A nanobody against a HicA family toxin

The surface this nanobody covers on the type II toxin-antitoxin system HicA family toxin of Rubrivivax gelatinosus is assembled from separate stretches of the chain. Helical segments and loops near the C terminus lie alongside a central loop, the end of an earlier helix and the N terminus, presenting a mixture of nonpolar side chains and exposed backbone.

Target sequence: MSRHHTTLIRALFHDPPPHNLHWRDVEALLRHVGTSIEPISGARLRVTLNRAEDILHRPHGDEVDSQSVLHVRAFLGRAGVTPAAFEGTGDAAG

Starting nanobody: QVQLVESGGGLVQAGGSLRLSCAASGSISSFFRTGWYRQAPGKQRELVAAIFAGGNTDYADSVKGRFTLSRDNAKNTVYLQMNSLKPEDTAVYYCNVGYGRNYWGQGTQVTVSS

Predicted complex (target, then binder):
């Protein structure tokens, strides 16, 4: 749901980076906002959204470590997907 | 800076139809989200319909099957076709795009009389 994705975006941009995020949720968010996800080799995923492109790594388990959170955050930021883009849209009952 | 210009609002009887248009200024080709929100007096602004960069759409439950969001990339314009309108749809409708932050149009009034 859109509230779940807004909460996840806020978590991804929180300082310090959280340790309790799951890749399945991050992947679902990426797809929801329109990210193309192409497996390359091993755990490597080419992600593209708007003009932003990056190589992310699927974690071996489902848990996303702090370094991966920062990597996803940087990609989303370059693609224009930020907490500020969801303020005032009613997604957070606001 | 993104400027958004809505048009197509007005007064219509219940059961009628309206088509809202939103033209975006500038050459912003990469909004991750484009859509329509609405706000009735004394209520919070709420999602009506949004389309994301990959083409997937979100609709409010209250408008599913009655409203259709579409996009004309060549004209940099998004449309909201509103059919089977109800008095509860009365609101100011705002065009919205998301990239780095929210951008909003000035709003267009839709009034549905019984």
């Amino acid at each position: 749901m859109s509230r779940h994705h807004t909460t996840l975006i806020r978590a991804l941009f929180h300082d310090p980076p959280p340790h309790n995020l799951h890749w399945r949720d991050v992947e679902a968010l990426l797809r929801h906002v329109g990210t193309s996800i192409e497996p390359i080799s091993g755990a490597r995923l080419r992600v593209t959204l708007n003009r932003a492109e990056d190589i992310l790594h699927r974690p071996h388990g489902d848990e996303v470590d702090s370094q991966s959170v920062l990597h996803v955050r940087a990609f989303l930021g370059r693609a224009g997907v930020t907490p500020a883009a969801f303020e005032g849209t009613g997604d957070a009952a606001g | 800076q993104v400027q958004l210009v809505e048009s197509g609002g007005g007064l219509v009887q219940a059961g009628g139809s309206l088509r809202l248009s939103c033209a975006a200024s500038g050459s912003i080709s990469s909004f991750f989200r484009t859509g329509w929100y609405r706000q009735a007096p004394g209520k919070q602004r709420e999602l009506v319909a949004a389309i994301f960069a990959g083409g997937n759409t979100d609709y409010a439950d209250s408008v599913k099957g009655r409203f259709t969001l579409s996009r004309d990339n060549a004209k940099n314009t998004v449309y909201l076709q509103m059919n089977s309108l109800k008095p509860e749809d009365t609101a100011v409708y705002y065009c919205n795009v998301g990239y780095g932050r929210n951008y909003w149009g000035q709003g267009t009034q839709v009034t549905v009389s019984s």

All structures and binding effects described here are computed, and none has been measured. Residues are numbered sequentially along each chain, without an antibody numbering scheme.

At the outset, Phe32 in the binder's CDR1 rests on target Gly80, Val81, Ala85 and Phe86, while Phe52 in CDR2 meets target His32 and Val33. CDR3 runs along the target's C-terminal region, hydrogen bonding mostly to its backbone. Each trial is compared with the reference, the best design so far, which is initially the starting nanobody.

Trial 1, G54T/Y99N/R101I/N102L, scores far below the reference. The variant has no reliable pose, so only the old contacts can guide us. In CDR3, Tyr99 lies against target Ala79 and Gly80 and hydrogen bonds to the Arg78 backbone, and Asn102 bonds to the backbone of target Ala85 and Glu87. Asparagine lacks the broad ring of tyrosine, and a leucine side chain cannot hydrogen bond. These losses may matter more than the changes at binder Gly54 and Arg101, which only graze the target.

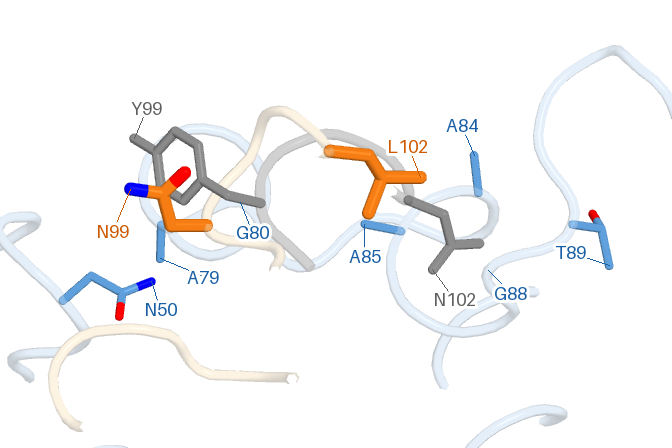
N102L and Y99N near target Ala79, Gly80 and Ala85, with old side chains in gray, new ones in orange and target residues in blue. The close-ups each come from a single predicted structure, whose polar contacts are dashed; some don't hold up in repeat predictions, and the text doesn't count them.

In trial 2, S29E/S30L/F32L/D58G is predicted to impair binding severely. No convincing complex emerges. Binder Ser29 and Asp58 contribute little contact, and Ser30 reaches target Asn50 through its backbone, so suspicion falls on binder Phe32. Leucine may be too small to cover the patch around target Val81 and Phe86, although that replacement is not tested alone.

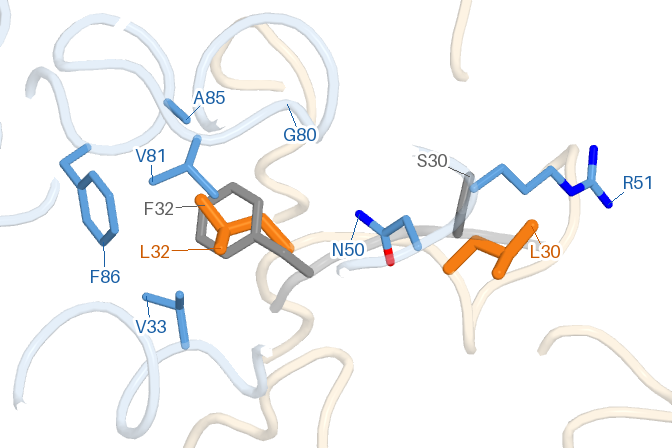
F32L and S30L with target Asn50, Gly80, Val81, Ala85 and Phe86.

Trial 3 makes the single CDR1 replacement S29D, which is predicted to improve binding. Neither serine nor aspartate holds a persistent contact here, so direct contacts do not explain the gain. Target Arg51 is nearby, however, and attraction between opposite charges is a reasonable guess. Asp29 is carried forward into the new reference.

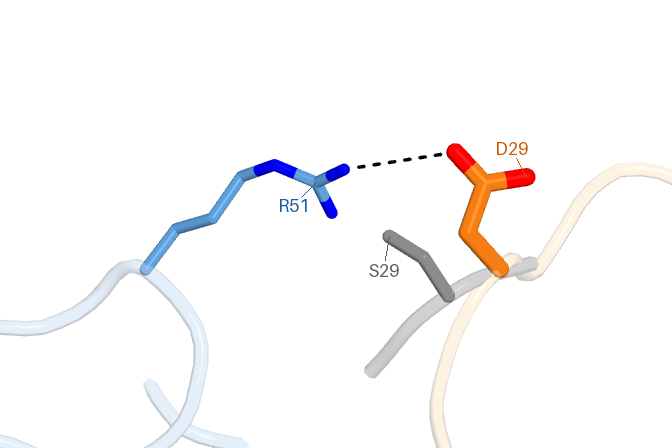
S29D with target Arg51.

Trial 4, S30E/R33A/F52M/G100P, scores far below this reference. Its position on the target is uncertain. Binder Ser30 only brushes target Asn50, but the other sites are well engaged. Alanine cannot supply the bond from binder Arg33 to the target Ala85 backbone, and methionine replaces a flat ring against target Met1, His32 and Val33 with a flexible chain. Binder Gly100 uses its backbone to bond with target Gly80 and Thr82, an arrangement that proline, lacking an amide hydrogen, could disrupt.

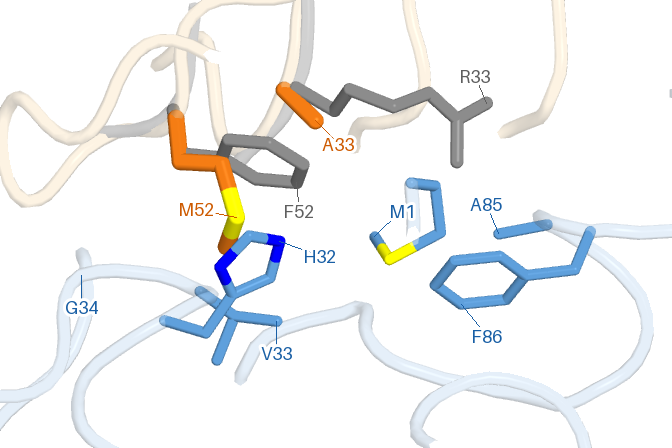
F52M and R33A, superimposed on the earlier design's pose, with target His32, Val33, Ala85 and Phe86.

With D58I alone, trial 5 is predicted to impair binding. Asp58 in CDR2 hydrogen bonds to the backbone of target Met1, whereas isoleucine finds no lasting partner. Binder Asn102 also loses its bond to the target Ala85 backbone. This edge of the site seems to suit a polar group better than a branched hydrocarbon.

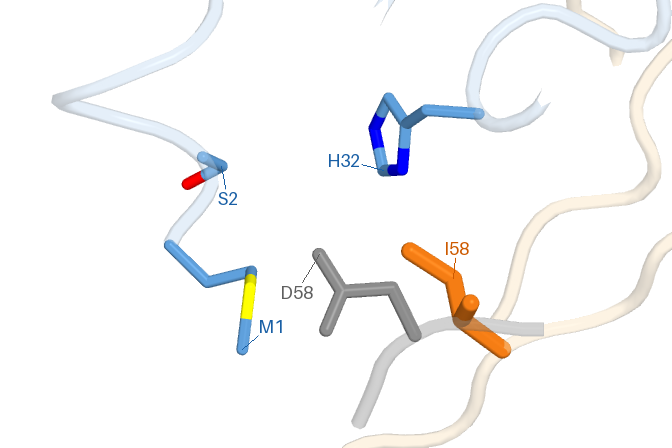
D58I beside target Met1, Ser2 and His32.

Trial 6 introduces S30H/G98A and scores above the reference. Where Ser30 made only glancing contact, binder His30 forms a backbone hydrogen bond to target Asn50 and lies against both Asn50 and Arg51. In CDR3, Ala98 just reaches target Ala85, where glycine had no stable contact. The histidine ring and the added methyl group may each cover a little more surface, but their contributions cannot be separated. Both are carried forward.

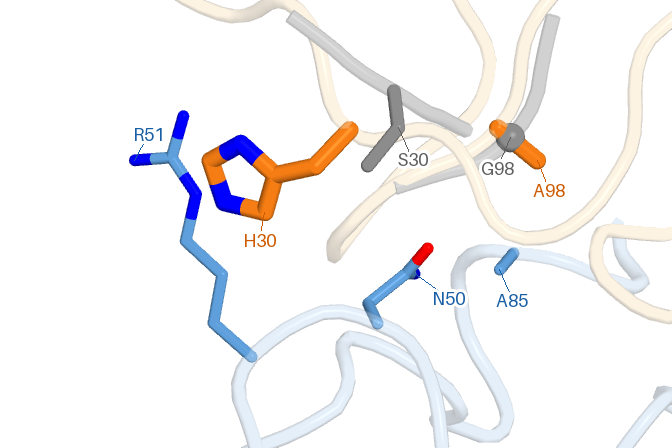
S30H and G98A with target Asn50, Arg51 and Ala85.

H30Q/F52L, in trial 7, scores below the updated reference. Binder Gln30 keeps the backbone bond to target Asn50 but gives up the packing against Asn50 and Arg51. In CDR2, Leu52 merely skims target His32, whereas phenylalanine sat against target Val33, and binder Asn56 loses its bond to the His32 backbone. Each replacement removes a ring, and the thinner packing is the likely cost.

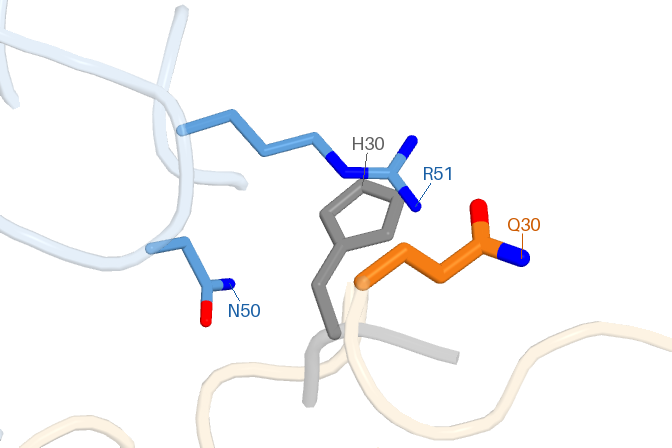
H30Q next to target Asn50 and Arg51.

Trial 8 combines D29G/R33K/Y99F/G100A and is predicted to improve binding. It does so despite some polar losses. Gly29 gives up the salt bridge that binder Asp29 has by now formed with target Arg51, and binder Phe99, lacking the tyrosine hydroxyl, drops the bond to the target Arg78 backbone. Its ring still covers target Ala79 and Gly80, and binder Ala100 preserves the backbone bonds to target Gly80 and Thr82.

Meanwhile, binder Lys33 retains the bond to the target Ala85 backbone and adds packing against Phe86. Binder Phe52 now reaches that same ring, framework Tyr37 settles against target Gly88, and binder Asn56 gains a bond to the target Arg31 backbone. A closer overall fit appears to outweigh the losses, though this trial cannot credit any single replacement. All four enter the reference.

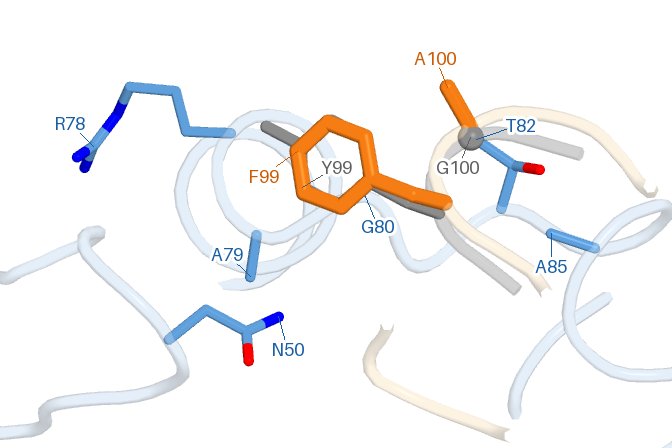
Y99F and G100A with target Arg78, Ala79, Gly80 and Thr82.

In trial 9, F32Q/Y59M/A98P/R101L scores far below the reference. The nanobody cannot be placed with confidence. Glutamine puts a polar amide where binder Phe32 covers the largely nonpolar patch around target Val81 and Phe86, and proline may distort CDR3 where Ala98 rests on target Ala85. Binder Tyr59 and Arg101 are peripheral, which makes them less obvious suspects.

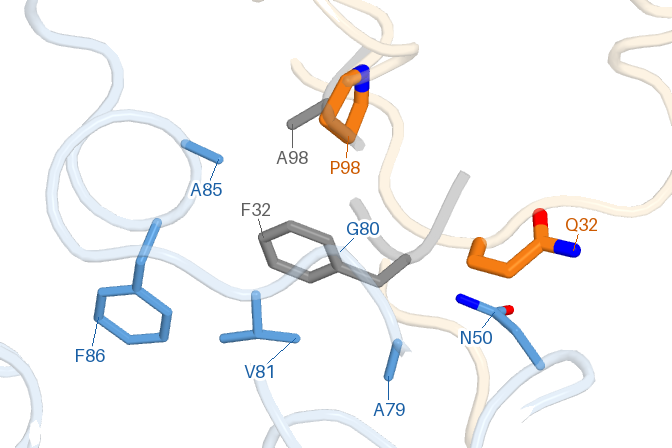
F32Q and A98P, overlaid on the earlier design's pose, with target Gly80, Val81, Ala85 and Phe86.

Trial 10, the reversion K33R, is predicted to impair binding. Arginine still bonds to the target Ala85 backbone, but neither it nor binder Phe52 now packs against target Phe86. Binder Tyr37 shifts from target Gly88 to Thr89, and binder Asp58 loses a bond to target His32. This isolates a benefit of lysine. Since both side chains are positive, the difference is probably shape, with the slimmer lysine letting its neighbours close around the target's ring.

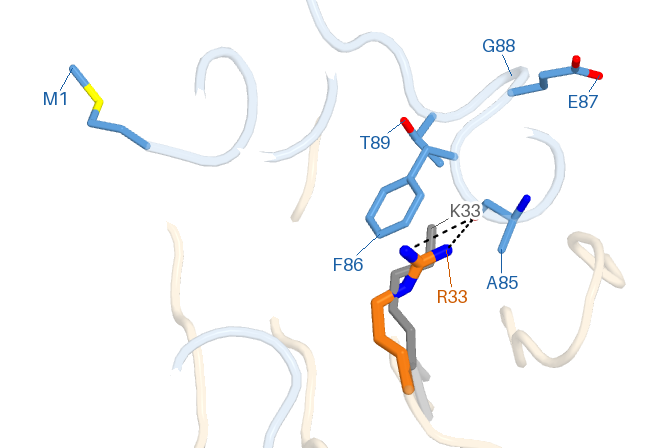
K33R with target Ala85, Phe86, Gly88 and Thr89.

On its own, G29F in trial 11 is predicted to impair binding greatly. Binder Gly29 makes only light contact with target Asn50, yet phenylalanine here leaves no dependable pose. So marginal a contact does not explain the result. The bulky residue may instead disturb the shape of CDR1, which also carries His30, Phe32 and Lys33.

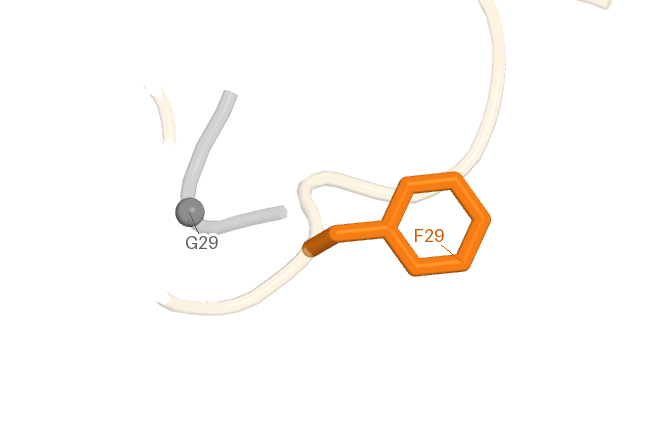
G29F, placed on the earlier design's pose, with no target residue near enough to draw.

Trial 12, K33L/N102L, scores far below the reference. The complex is poorly defined. In the reference, binder Lys33 bonds to the backbone of target Ala85, while binder Asn102 bonds to that of target Ala84 and Thr89 and lies against Gly88. Leucine can offer packing but none of these side-chain hydrogen bonds, so it would probably cover polar backbone groups without satisfying them.

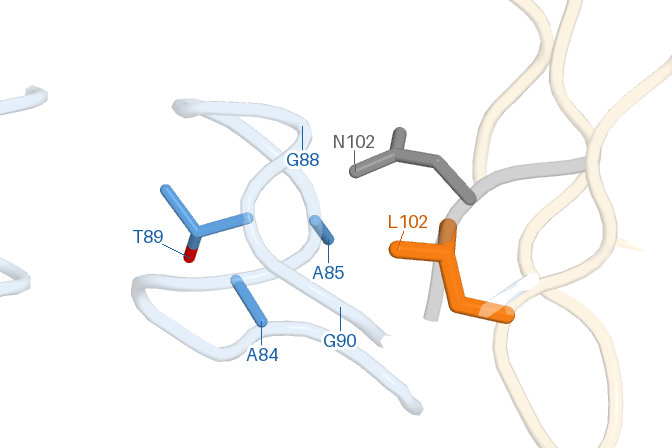
N102L with target Ala84, Ala85, Gly88 and Thr89.

In trial 13, Y59L/A98L/F99L/N102Y is predicted to impair binding sharply. No reliable arrangement is found. Binder Tyr59 scarcely meets target Met1, but the CDR3 residues fit closely against the target. Leucine at 98 and tyrosine at 102 may crowd target Ala85 and Gly88, while leucine at 99 removes the flat face over target Ala79 and Gly80. Any of these could contribute.

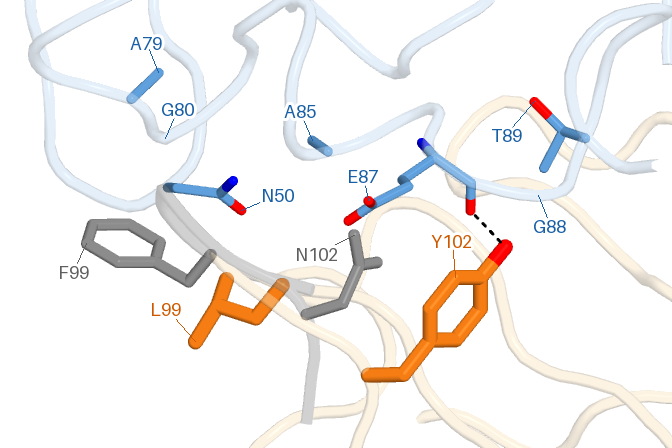
N102Y and F99L with target Ala79, Gly80, Ala85 and Gly88.

Trial 14 makes F31V/G54N and scores far below the reference. Binder Val31 brushes target Asn50 much as phenylalanine did, and binder Asn54 sits more fully against target Gly34 than glycine did. Framework Trp104 gains contact with target Ala93, while binder Asp58 loses its bond to target His32. These changes hardly account for so large a drop. Altered support or backbone geometry within CDR1 and CDR2 is a possible cause.

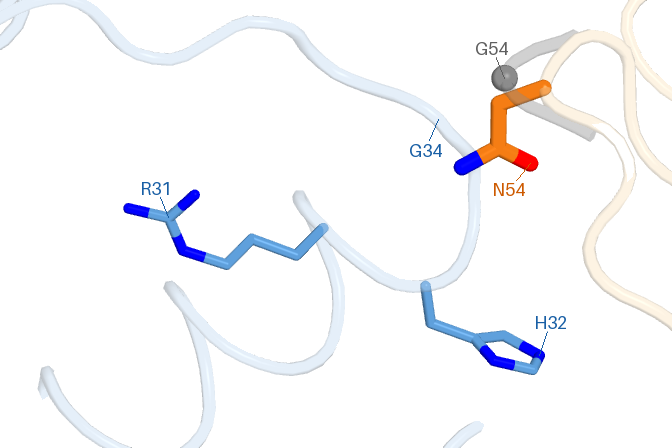
G54N near target Arg31, His32 and Gly34.

D58N, in trial 15, is predicted to impair binding. Asparagine keeps the packing against target Met1 but loses the hydrogen bond to target His32, and binder Asn56 lets go of the target Arg31 backbone. Because the two side chains are almost the same size, the result suggests a preference for the carboxylate itself, consistent with the earlier isoleucine trial.

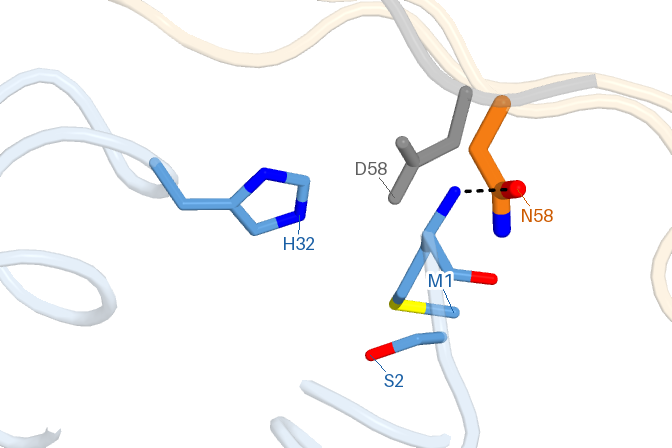
D58N with target Met1, Ser2 and His32.

Trial 16, G29T/R101W, scores below the reference. Binder Thr29 touches target Asn50 as lightly as glycine does. Binder Trp101 lies against target Ala92, whereas arginine only grazed Ala85. The contacts show no clear reason for the decline. Packing on the presumably mobile target tail may be worth little, and branched threonine may suit CDR1 less well than glycine.

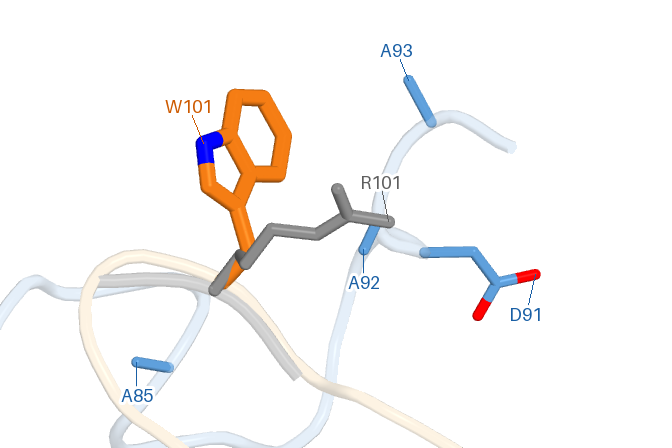
R101W with target Ala85, Asp91, Ala92 and Ala93.

With F32Y/G54K/F99L/A100P, trial 17 is predicted to impair binding severely. There is no trustworthy pose to inspect. Tyrosine adds a hydroxyl to the binder ring facing target Val81 and Phe86, and lysine adds bulk and charge near target Val33 and Gly34. In CDR3, leucine removes the ring over target Ala79 and Gly80, while proline threatens the backbone bonds to Gly80 and Thr82. Their individual effects remain unknown.

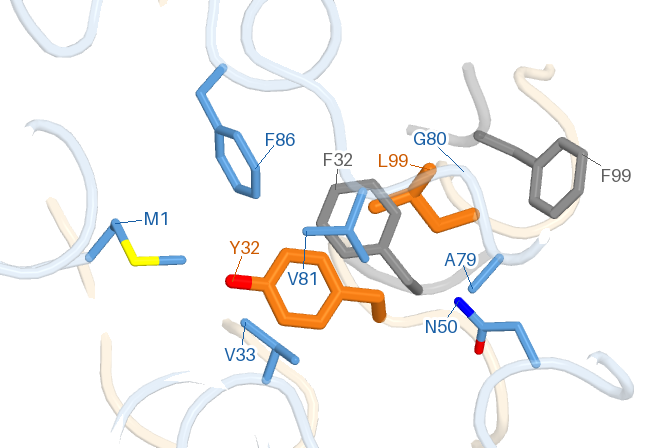
F32Y and F99L with target Ala79, Gly80, Val81 and Phe86.

In trial 18, D58N/R101Q scores below the reference. Binder Asn58 makes only faint contact with target Met1, Ser2 and His32, in place of the packing and hydrogen bond of aspartate. Binder Gln101, like arginine, stays at the margin, skimming target Ala85, Asp91 and Ala92. The outcome agrees with D58N alone, and glutamine does not make up the loss.

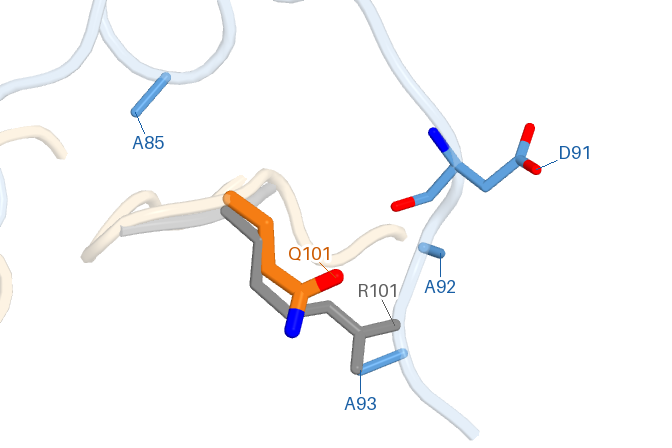
R101Q with target Ala85, Asp91 and Ala92.

The best design overall is the one from trial 8. It differs from the start by S29G/S30H/R33K/G98A/Y99F/G100A, scores far above it, and has a confidently predicted interface.

Final nanobody: QVQLVESGGGLVQAGGSLRLSCAASGSIGHFFKTGWYRQAPGKQRELVAAIFAGGNTDYADSVKGRFTLSRDNAKNTVYLQMNSLKPEDTAVYYCNVAFARNYWGQGTQVTVSS

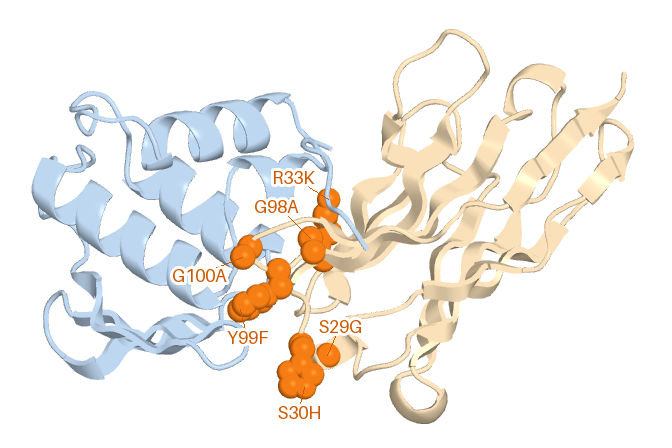
The whole final complex, with the target in pale blue, the binder in pale orange and side chains that differ from the start as orange spheres.

Against this target, the predictions favor aromatic packing surrounded by hydrogen bonds to exposed backbone. Binder Phe32 covers target Gly80, Val81, Ala85 and Phe86, binder Phe52 spans target Met1, His32, Val33 and Phe86, and binder Phe99 lies over target Ala79 and Gly80. Every variant lacking one of these rings scores lower, though always with other replacements present. The clearest individual preferences are for lysine over arginine at binder position 33, beside target Ala85 and Phe86, and for aspartate over asparagine or isoleucine at 58, beside target Met1 and His32.

The favored binder also keeps asparagines at 56 and 102 to bond with target backbone, and small residues at 98 and 100 where CDR3 approaches closely. Histidine at 30 arrives as part of a favorable pair, and framework Tyr37, Leu47 and Trp104 complete the footprint. The predictions argue against a bulky ring at binder position 29. With less certainty, since the evidence comes from combined replacements, they also argue against proline at 98 or 100, leucine at 33 or 102, and larger residues in place of Gly54.